Substitutions in a minibinder against a CheX-like protein

The binder covered a mostly helical surface of the target, a chemotaxis phosphatase CheX-like domain-containing protein from Bacteriovoracales. This surface combined aromatic and methionine side chains with polar and charged ones, and extended into neighboring loops.

Target sequence: MELIEPFLNALLEVFKKQLNIPLLAGEVHPNYEFKDVVDIVGLIGISSEKINGELALCFNKDSFLTIYNTMFSENQTELNEDISDSAAEFVNMVLGQAKADINKITGLTVERTTPEVIIGESIKNDRITGPRTVTIPFELPVGMNKQVFYMSLTIEE

Starting minibinder, 89 residues: SEEAFMRMVRELGVSDEMESFLRLGLMAFRRGTDVSPFFEGLRGSYDFTPEEERRFDAILDALRRARTEEELIAAMEAFVRLVQEAESR

Structure prediction before any mutation:
């Protein structure tokens, strides 16, 4: 999937430059099967003349709280709607950053949907995993814990 | 208020990623958090002149002192204008 690279680069750029959280990207996994619990998903739709898709950022409770607490120097221990809504902003920022590169590479103008947040215990659905989904894990450099979250990209033509 | 925030975004033509950054700050402010360190994390992300760096320092101070959403949004507007001026140079 040639479009994964703009999104990968956008995620790294947004987190490093805008959120001050440098990440370590893992390998690209087609049809990734999540072995970790996913508790929060930020989702945003992608559309253009030739492609349609969806970008998802997938977190467990611990990875999300680590990101959130690092950004704001807070000590939140539980998810709630107020802090979980940040996932919508993360996914929106990543798509916004990726749009310019996609336009430069392909000439396509990408439109987006209103971002969504899904919260639940052990979220599993085909919007974040499946045969048309490519997933990249990202390691957080903060603390002694190896916290990981995921970017999933689903593209249909 | 939300209306004042969105008016700023619309009137200044704020990019999607900057709007989301500012909204993260607004959300944290509503919880009682000093958001100036969040904005200070952007130091060095723009090629500011010495005068623009002084304006940035003043904006960080205004963010730290803000007690109302109106004061916060005014500081955010000053930040957006500073960034836009620096990027248009």
């Amino acid at each position: 999937m040639e479009l994964i690279e703009p999104f990968l680069n956008a995620l790294l750029e947004v987190f490093k430059k805008q959120l001050n959280i440098p990440l370590l990207a893992g390998e690209v996994h087609p049809n990734y099967e999540f072995k970790d619990v996913v508790d929060i998903v930020g989702l945003i739709g992608i559309s253009s003349e030739k492609i349609n898709g969806e970008l998802a950022l997938c977190f467990n409770k611990d990875s999300f709280l680590t990101i959130y607490n690092t950004m704001f120097s807070e000590n939140q221990t539980e998810l709630n709607e107020d802090i979980s809504d940040s996932a919508a902003e993360f996914v929106n920022m990543v798509l916004g950053q990726a749009k310019a590169d996609i336009n430069k590479i392909t000439g396509l103008t990408v439109e987006r949907t209103t971002p969504e947040v899904i919260i639940g215990e052990s979220i599993k659905n085909d919007r974040i995993t499946g045969p048309r989904t490519v997933t990249i894990p990202f390691e957080l450099p903060v603390g002694m814990n190896k916290q990981v979250f995921y970017m999933s990209l689903t593209i249909e033509e | 208020s939300e209306e004042a925030f969105m008016r700023m975004v619309r009137e200044l033509g704020v990019s999607d990623e900057m709007e989301s950054f500012l909204r993260l700050g607004l959300m944290a402010f509503r919880r009682g958090t000093d958001v100036s360190p969040f904005f200070e994390g952007l130091r060095g992300s723009y090629d500011f002149t010495p005068e623009e760096e002084r304006r940035f320092d003043a904006i960080l101070d205004a963010l730290r002192r803000a007690r109302t959403e109106e004061e916060l949004i005014a500081a955010m507007e000053a930040f957006v204008r500073l960034v836009q001026e620096a990027e248009s140079r």

All structures and binding effects here were computed, and experiments might show something different. Each step was made on, and compared with, the best design up to that point, called the baseline.

Step 1. Phe21→His, in binder helix 2, was disfavored by the calculation. The phenyl ring had rested against target Gln18, whereas histidine hydrogen-bonded to that residue's backbone, and binder Arg31 lost its salt bridge to target Glu74. A polar bond apparently did not make up for the nonpolar packing.

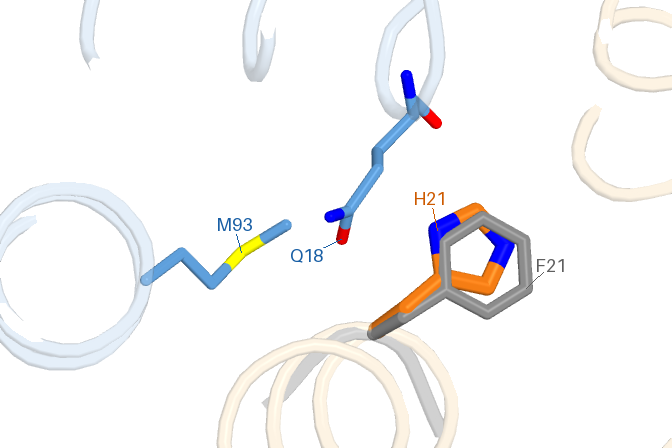
Phe21→His, with the old side chain in gray, the new one in orange, and target Gln18 and Met93 in blue. Only one of the repeated predictions is pictured each time, with dashes for its possible hydrogen bonds; the text follows the consensus of the predictions, so the two can differ.

Step 2. Ser20→Phe and Arg23→Asn, both in helix 2, were together predicted to be severely damaging. Ser20 had hydrogen-bonded to target Glu89 and Asn92 and touched Met93, while Arg23 had formed a salt bridge with Glu89. The variant could not be placed reliably on the target. Crowding at position 20 and loss of the charge pair were both plausible causes.

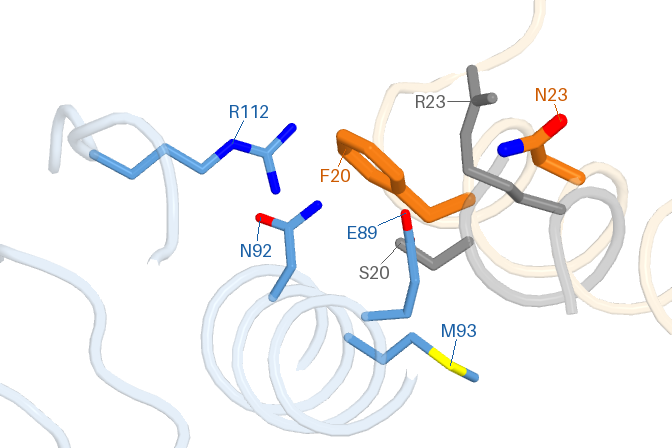
Ser20→Phe and Arg23→Asn with target Glu89, Asn92, Met93 and Arg112.

Step 3. The calculation strongly disfavored Phe38→Ile in helix 3. Isoleucine still met target Phe72, as phenylalanine had, and binder Leu24 gained contact with the same ring. The contacts did not explain the penalty, though a β-branched side chain may fit here less well than a flat ring.

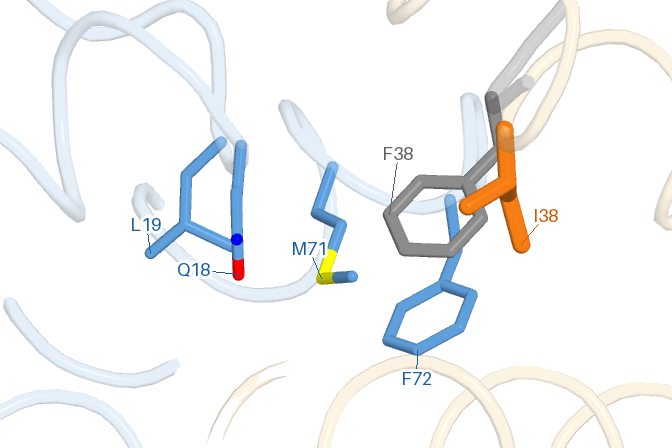
Phe38→Ile beside target Gln18, Leu19, Met71 and Phe72.

Step 4. Asp16→Glu, in helix 2, was predicted to be tolerated, with no clear change. Both acids formed salt bridges with target Lys99 and Arg112, and the longer glutamate also lay against them. Charge seemed to matter more than length, and the baseline kept Asp16.

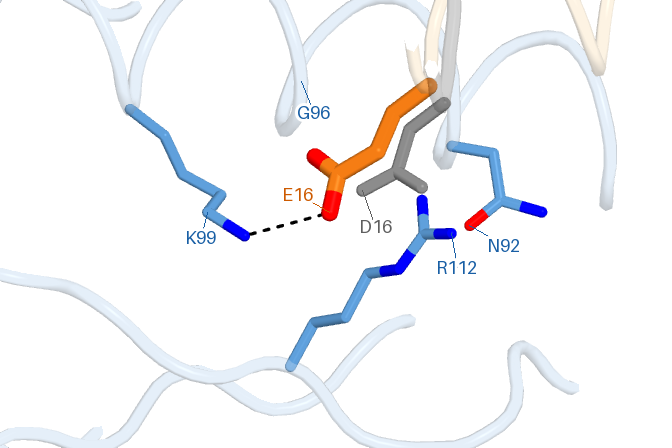
Asp16→Glu near target Asn92, Gly96, Lys99 and Arg112.

Step 5. Thr33→Arg in a binder loop, combined with Phe38→Leu in helix 3, was predicted to be damaging. Arginine exchanged threonine's hydrogen bond to target Glu74 for a salt bridge and bonded to Tyr68, while leucine touched target Met71 as well as Phe72. Binder Arg31 shifted its packing from target Tyr68 to Asp82, and binder Ser20 lost its bond to Asn92 and its packing against Glu89. These losses may have outweighed the gains, but neither substitution could be singled out.

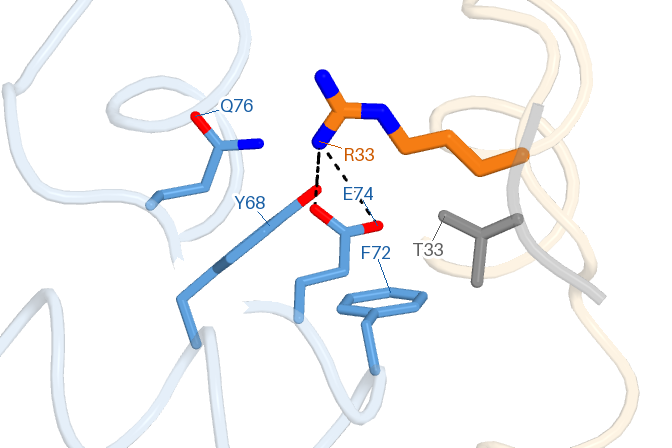
Thr33→Arg with target Tyr68, Phe72, Glu74 and Gln76.

Step 6. Phe21→Asp, in helix 2, was strongly disfavored. With the ring that had covered target Gln18 gone, no dependable binding arrangement emerged. Together with the histidine result, this suggested a need for a large nonpolar side chain, with a short, charged one especially costly to bury.

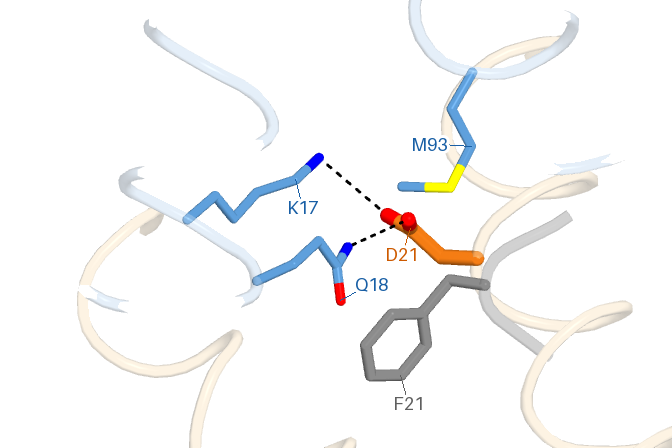
Phe21→Asp beside target Lys17, Gln18 and Met93.

Step 7. The calculation disfavored Arg31→Ala in helix 2. Arginine had hydrogen-bonded to target Tyr68, leaned on Tyr68 and Ile83, and paired with Glu74, whereas alanine only grazed Tyr68. New contacts from binder Met27 to target Ser86 and binder Thr33 to target Phe72 apparently did not replace arginine's reach and charge.

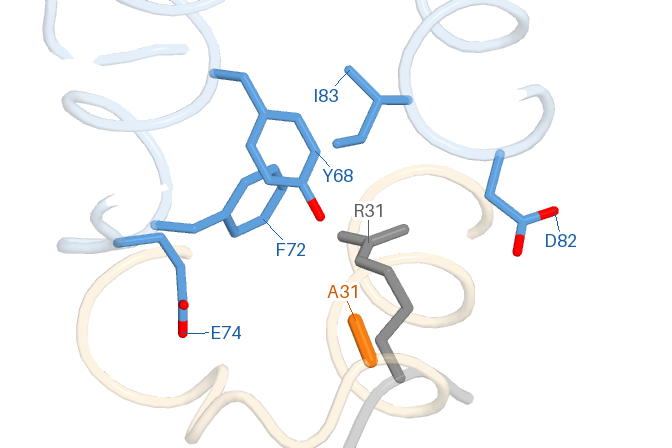
Arg31→Ala with target Tyr68, Phe72, Glu74, Asp82 and Ile83.

Step 8. Ala28→Arg, also in helix 2, was predicted to be highly damaging. The arginine kept alanine's contact with target Phe72, hydrogen-bonded to Tyr68 and formed a salt bridge with Glu74. However, binder Arg31 lost its own bridge to Glu74 and its packing against Tyr68 and Ile83. The two arginines probably competed for the same site.

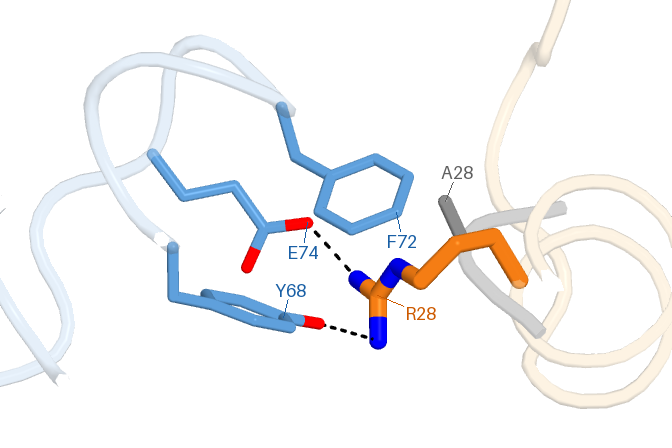
Ala28→Arg near target Tyr68, Phe72 and Glu74.

Step 9. Ser20→Ala in helix 2 and Phe79→His in helix 5 were jointly favored by the calculation, and both entered the baseline. Alanine gave up serine's hydrogen bonds but nestled against target Glu89, Asn92 and Met93, while binder Arg31 lost contact with target Ile83. Position 79 had no persistent target contact before or after. Alanine's small size and helix preference offered a plausible explanation, but its effect was not separated from that of His79.

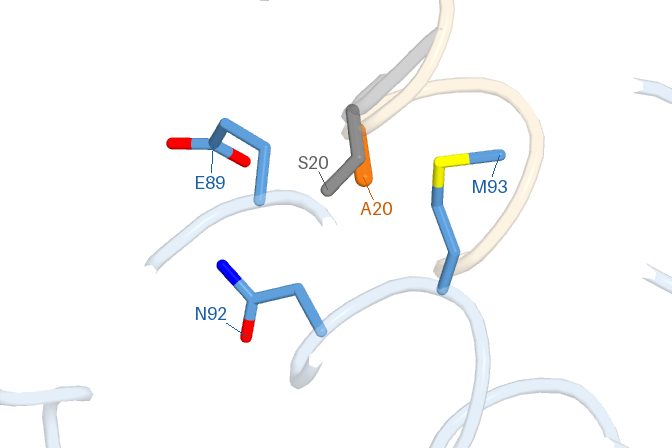
Ser20→Ala with target Glu89, Asn92 and Met93.

Step 10. On the new baseline, Asp16→Glu was predicted to be neutral and was not retained. Aspartate already bridged to target Lys99 and Arg112 and lay against the latter. Glutamate added only packing against Lys99, again suggesting that either acid could serve this basic patch.

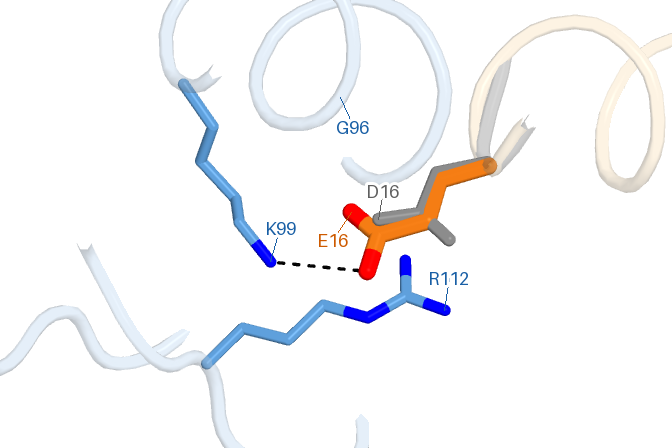
Asp16→Glu beside target Gly96, Lys99 and Arg112.

Step 11. The loop substitution Thr33→Arg, now made alone, was disfavored. A salt bridge and packing replaced the hydrogen bond to target Glu74, but binder Glu17 lost contact with target Met93. As in step 5, binder Arg31 no longer rested on target Tyr68, so an extra arginine nearby appeared to unsettle it.

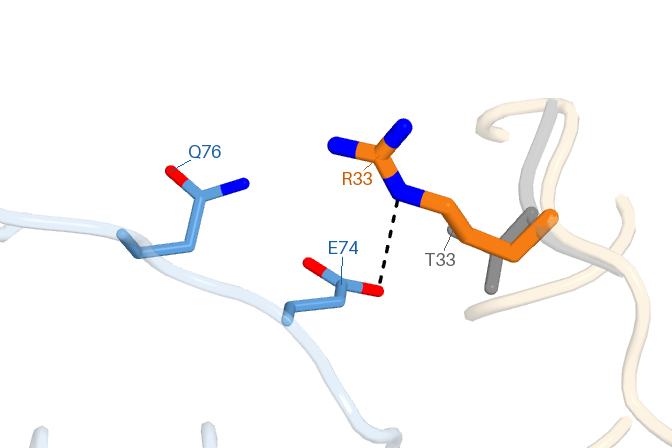
Thr33→Arg near target Glu74 and Gln76.

Step 12. Glu17→Gln, in helix 2, was predicted to be tolerated without benefit, leaving the baseline unchanged. The amide stayed against target Gln18 and traded contact with Met93 for a hydrogen bond to Gln97, while binder Thr33 settled against target Glu74. The negative charge at position 17 therefore seemed dispensable.

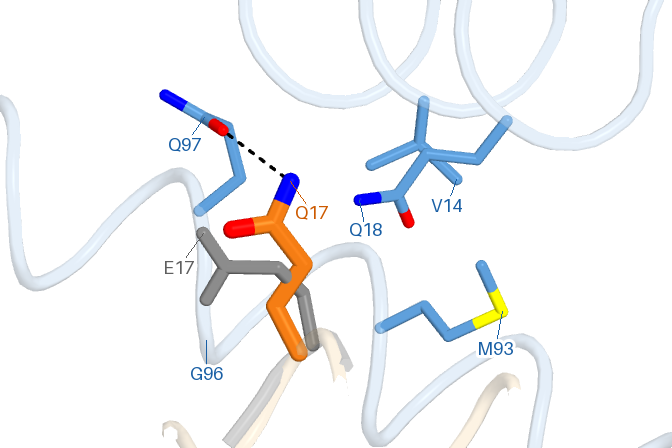
Glu17→Gln with target Val14, Gln18, Met93, Gly96 and Gln97.

Step 13. In helix 3, Leu42→Tyr was predicted to be damaging. Tyrosine lay against target Gln18 as leucine had, and binder Glu17 gained a hydrogen bond to that residue. The contacts gave no clear cause, although the ring added bulk without finding a new partner.

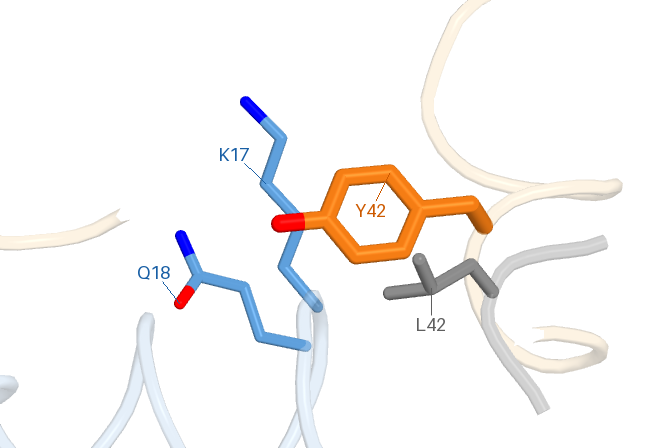
Leu42→Tyr beside target Lys17 and Gln18.

Step 14. The calculation strongly disfavored the helix 2 pair Phe21→Met and Arg31→Tyr. In the baseline, Phe21 touched target Gln18 and Met93, and Arg31 engaged target Tyr68, Glu74 and Asp82. The variant's position on the target was too uncertain to interpret. Both sites had been sensitive earlier, so either substitution, or both, could have been responsible.

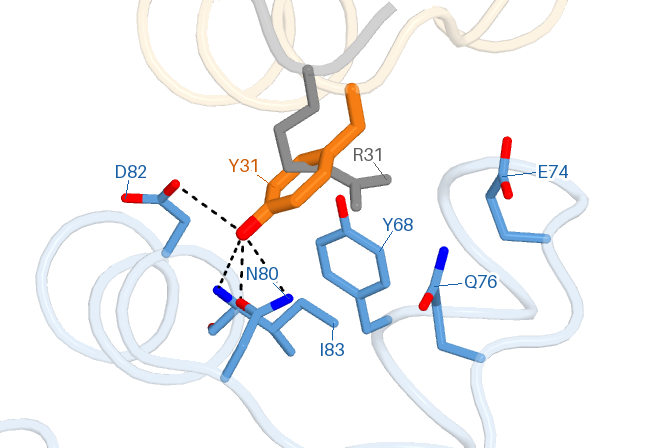
Arg31→Tyr among target residues including Tyr68, Glu74, Asp82 and Ile83.

Step 15. Leu24→Arg, midway along helix 2, was predicted to be severely damaging. Leucine had sat among target Ser86, Glu89 and Phe90, and no trustworthy complex was obtained with arginine. Despite the nearby acid, this partly hydrophobic site probably could not accommodate a long, charged side chain.

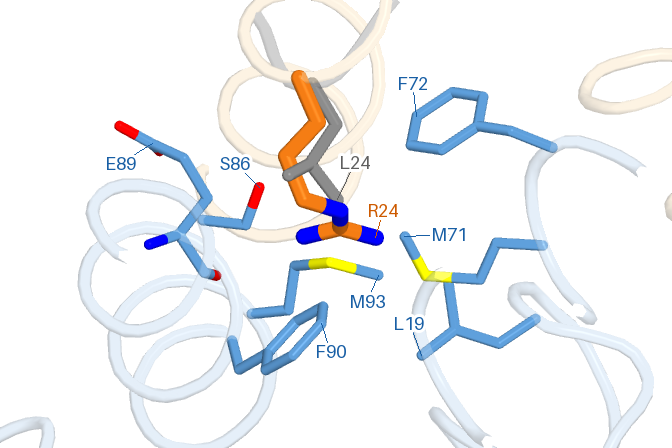
The Leu24→Arg variant superimposed on the baseline's pose, with target residues including Ser86, Glu89, Phe90 and Met93.

Step 16. Leu42→Gln, in helix 3, was predicted to be advantageous and was carried forward. Where leucine had simply touched target Gln18, glutamine hydrogen-bonded to it. Binder Tyr46 also gained a bond to Gln18, and binder Phe38 reached target Leu19. A flexible amide, able to donate and accept hydrogen bonds, seemed to suit this polar spot better than leucine or tyrosine.

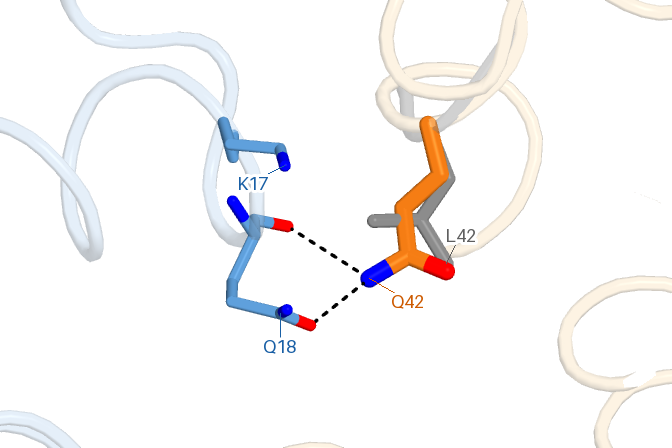
Leu42→Gln beside target Lys17 and Gln18.

Step 17. The calculation favored Glu17→Val in helix 2, and it joined the baseline. Glutamate had touched target Met93, whereas valine fitted against Gln18, Gly96 and Gln97. Binder Glu19 also gained a salt bridge with target Arg112. Since glutamine had made little difference, the benefit probably came less from removing charge than from setting a compact nonpolar group over the glycine.

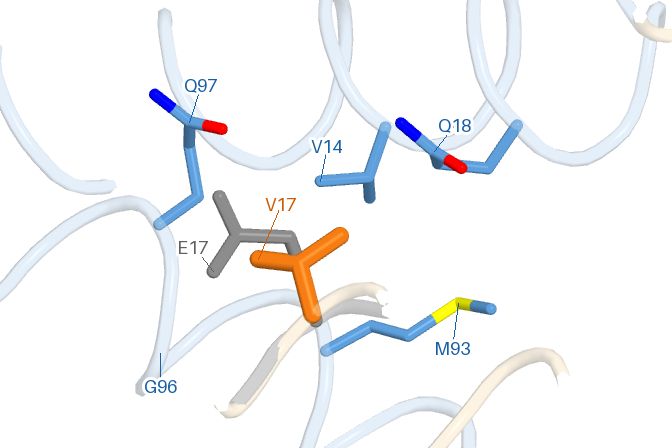
Glu17→Val with target Val14, Gln18, Met93, Gly96 and Gln97.

Step 18. Phe38→Trp, in helix 3, was disfavored by the calculation. Tryptophan kept contact with target Met71 and Phe72 and bonded to the Met71 backbone, but lost Leu19. Binder Met27 and Arg31 gained packing, and binder Thr33 switched its hydrogen bond from target Glu74 to the Phe72 backbone. Binder Gln42 and Ser45 lost their bonds to target Gln18 and the Lys17 backbone, respectively, suggesting that the larger ring displaced that edge of the interface.

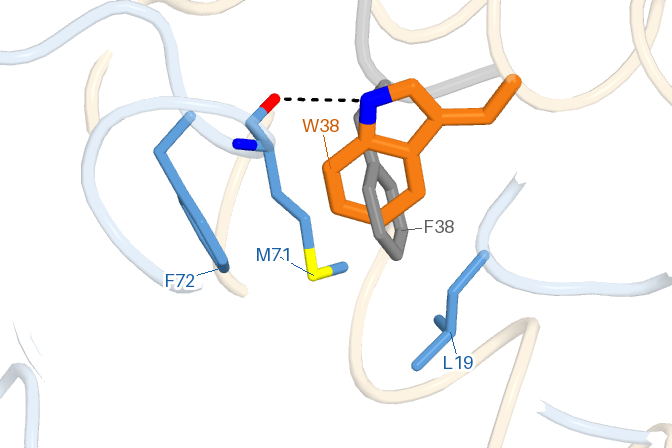
Phe38→Trp near target Leu19, Met71 and Phe72.

The best design was the baseline from step 17, carrying Glu17→Val, Ser20→Ala, Leu42→Gln and Phe79→His. It was strongly favored over the starting design, and its interface was predicted with confidence.

Final sequence: SEEAFMRMVRELGVSDVMEAFLRLGLMAFRRGTDVSPFFEGQRGSYDFTPEEERRFDAILDALRRARTEEELIAAMEAHVRLVQEAESR

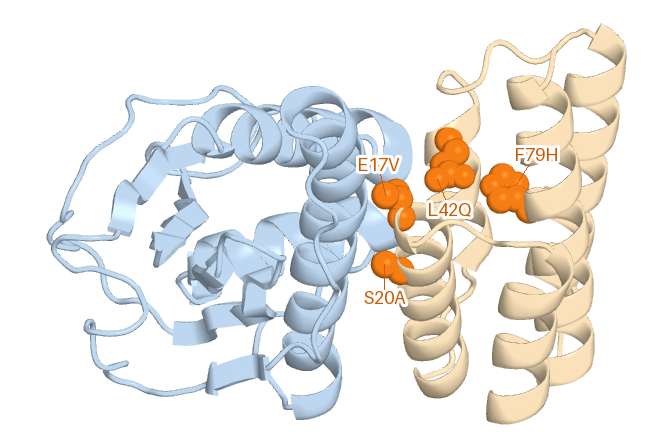
The final complex, with the target in pale blue, the binder in pale orange, and side chains that differ from the start as orange spheres.

Overall, the predictions favored a nonpolar core on binder helices 2 and 3: Phe21 against target Gln18 and Met93, Leu24 against Phe90 and its neighbors, and Phe38 against Leu19, Met71 and Phe72. They favored compact side chains alongside it, with valine at 17 and alanine at 28. Alanine also fitted at 20, though it was tested only together with His79.

Around this core, the predictions favored matched polar groups: either acid at binder position 16 for target Lys99 and Arg112, Arg31 for target Tyr68 and Glu74, Thr33 for Glu74, and Gln42 for target Gln18. They disfavored polar or charged replacements at 21 and 24, isoleucine or tryptophan at 38, tyrosine at 42, and truncation of Arg31. Extra arginines at 28 or 33 were also disfavored, even though they formed salt bridges of their own.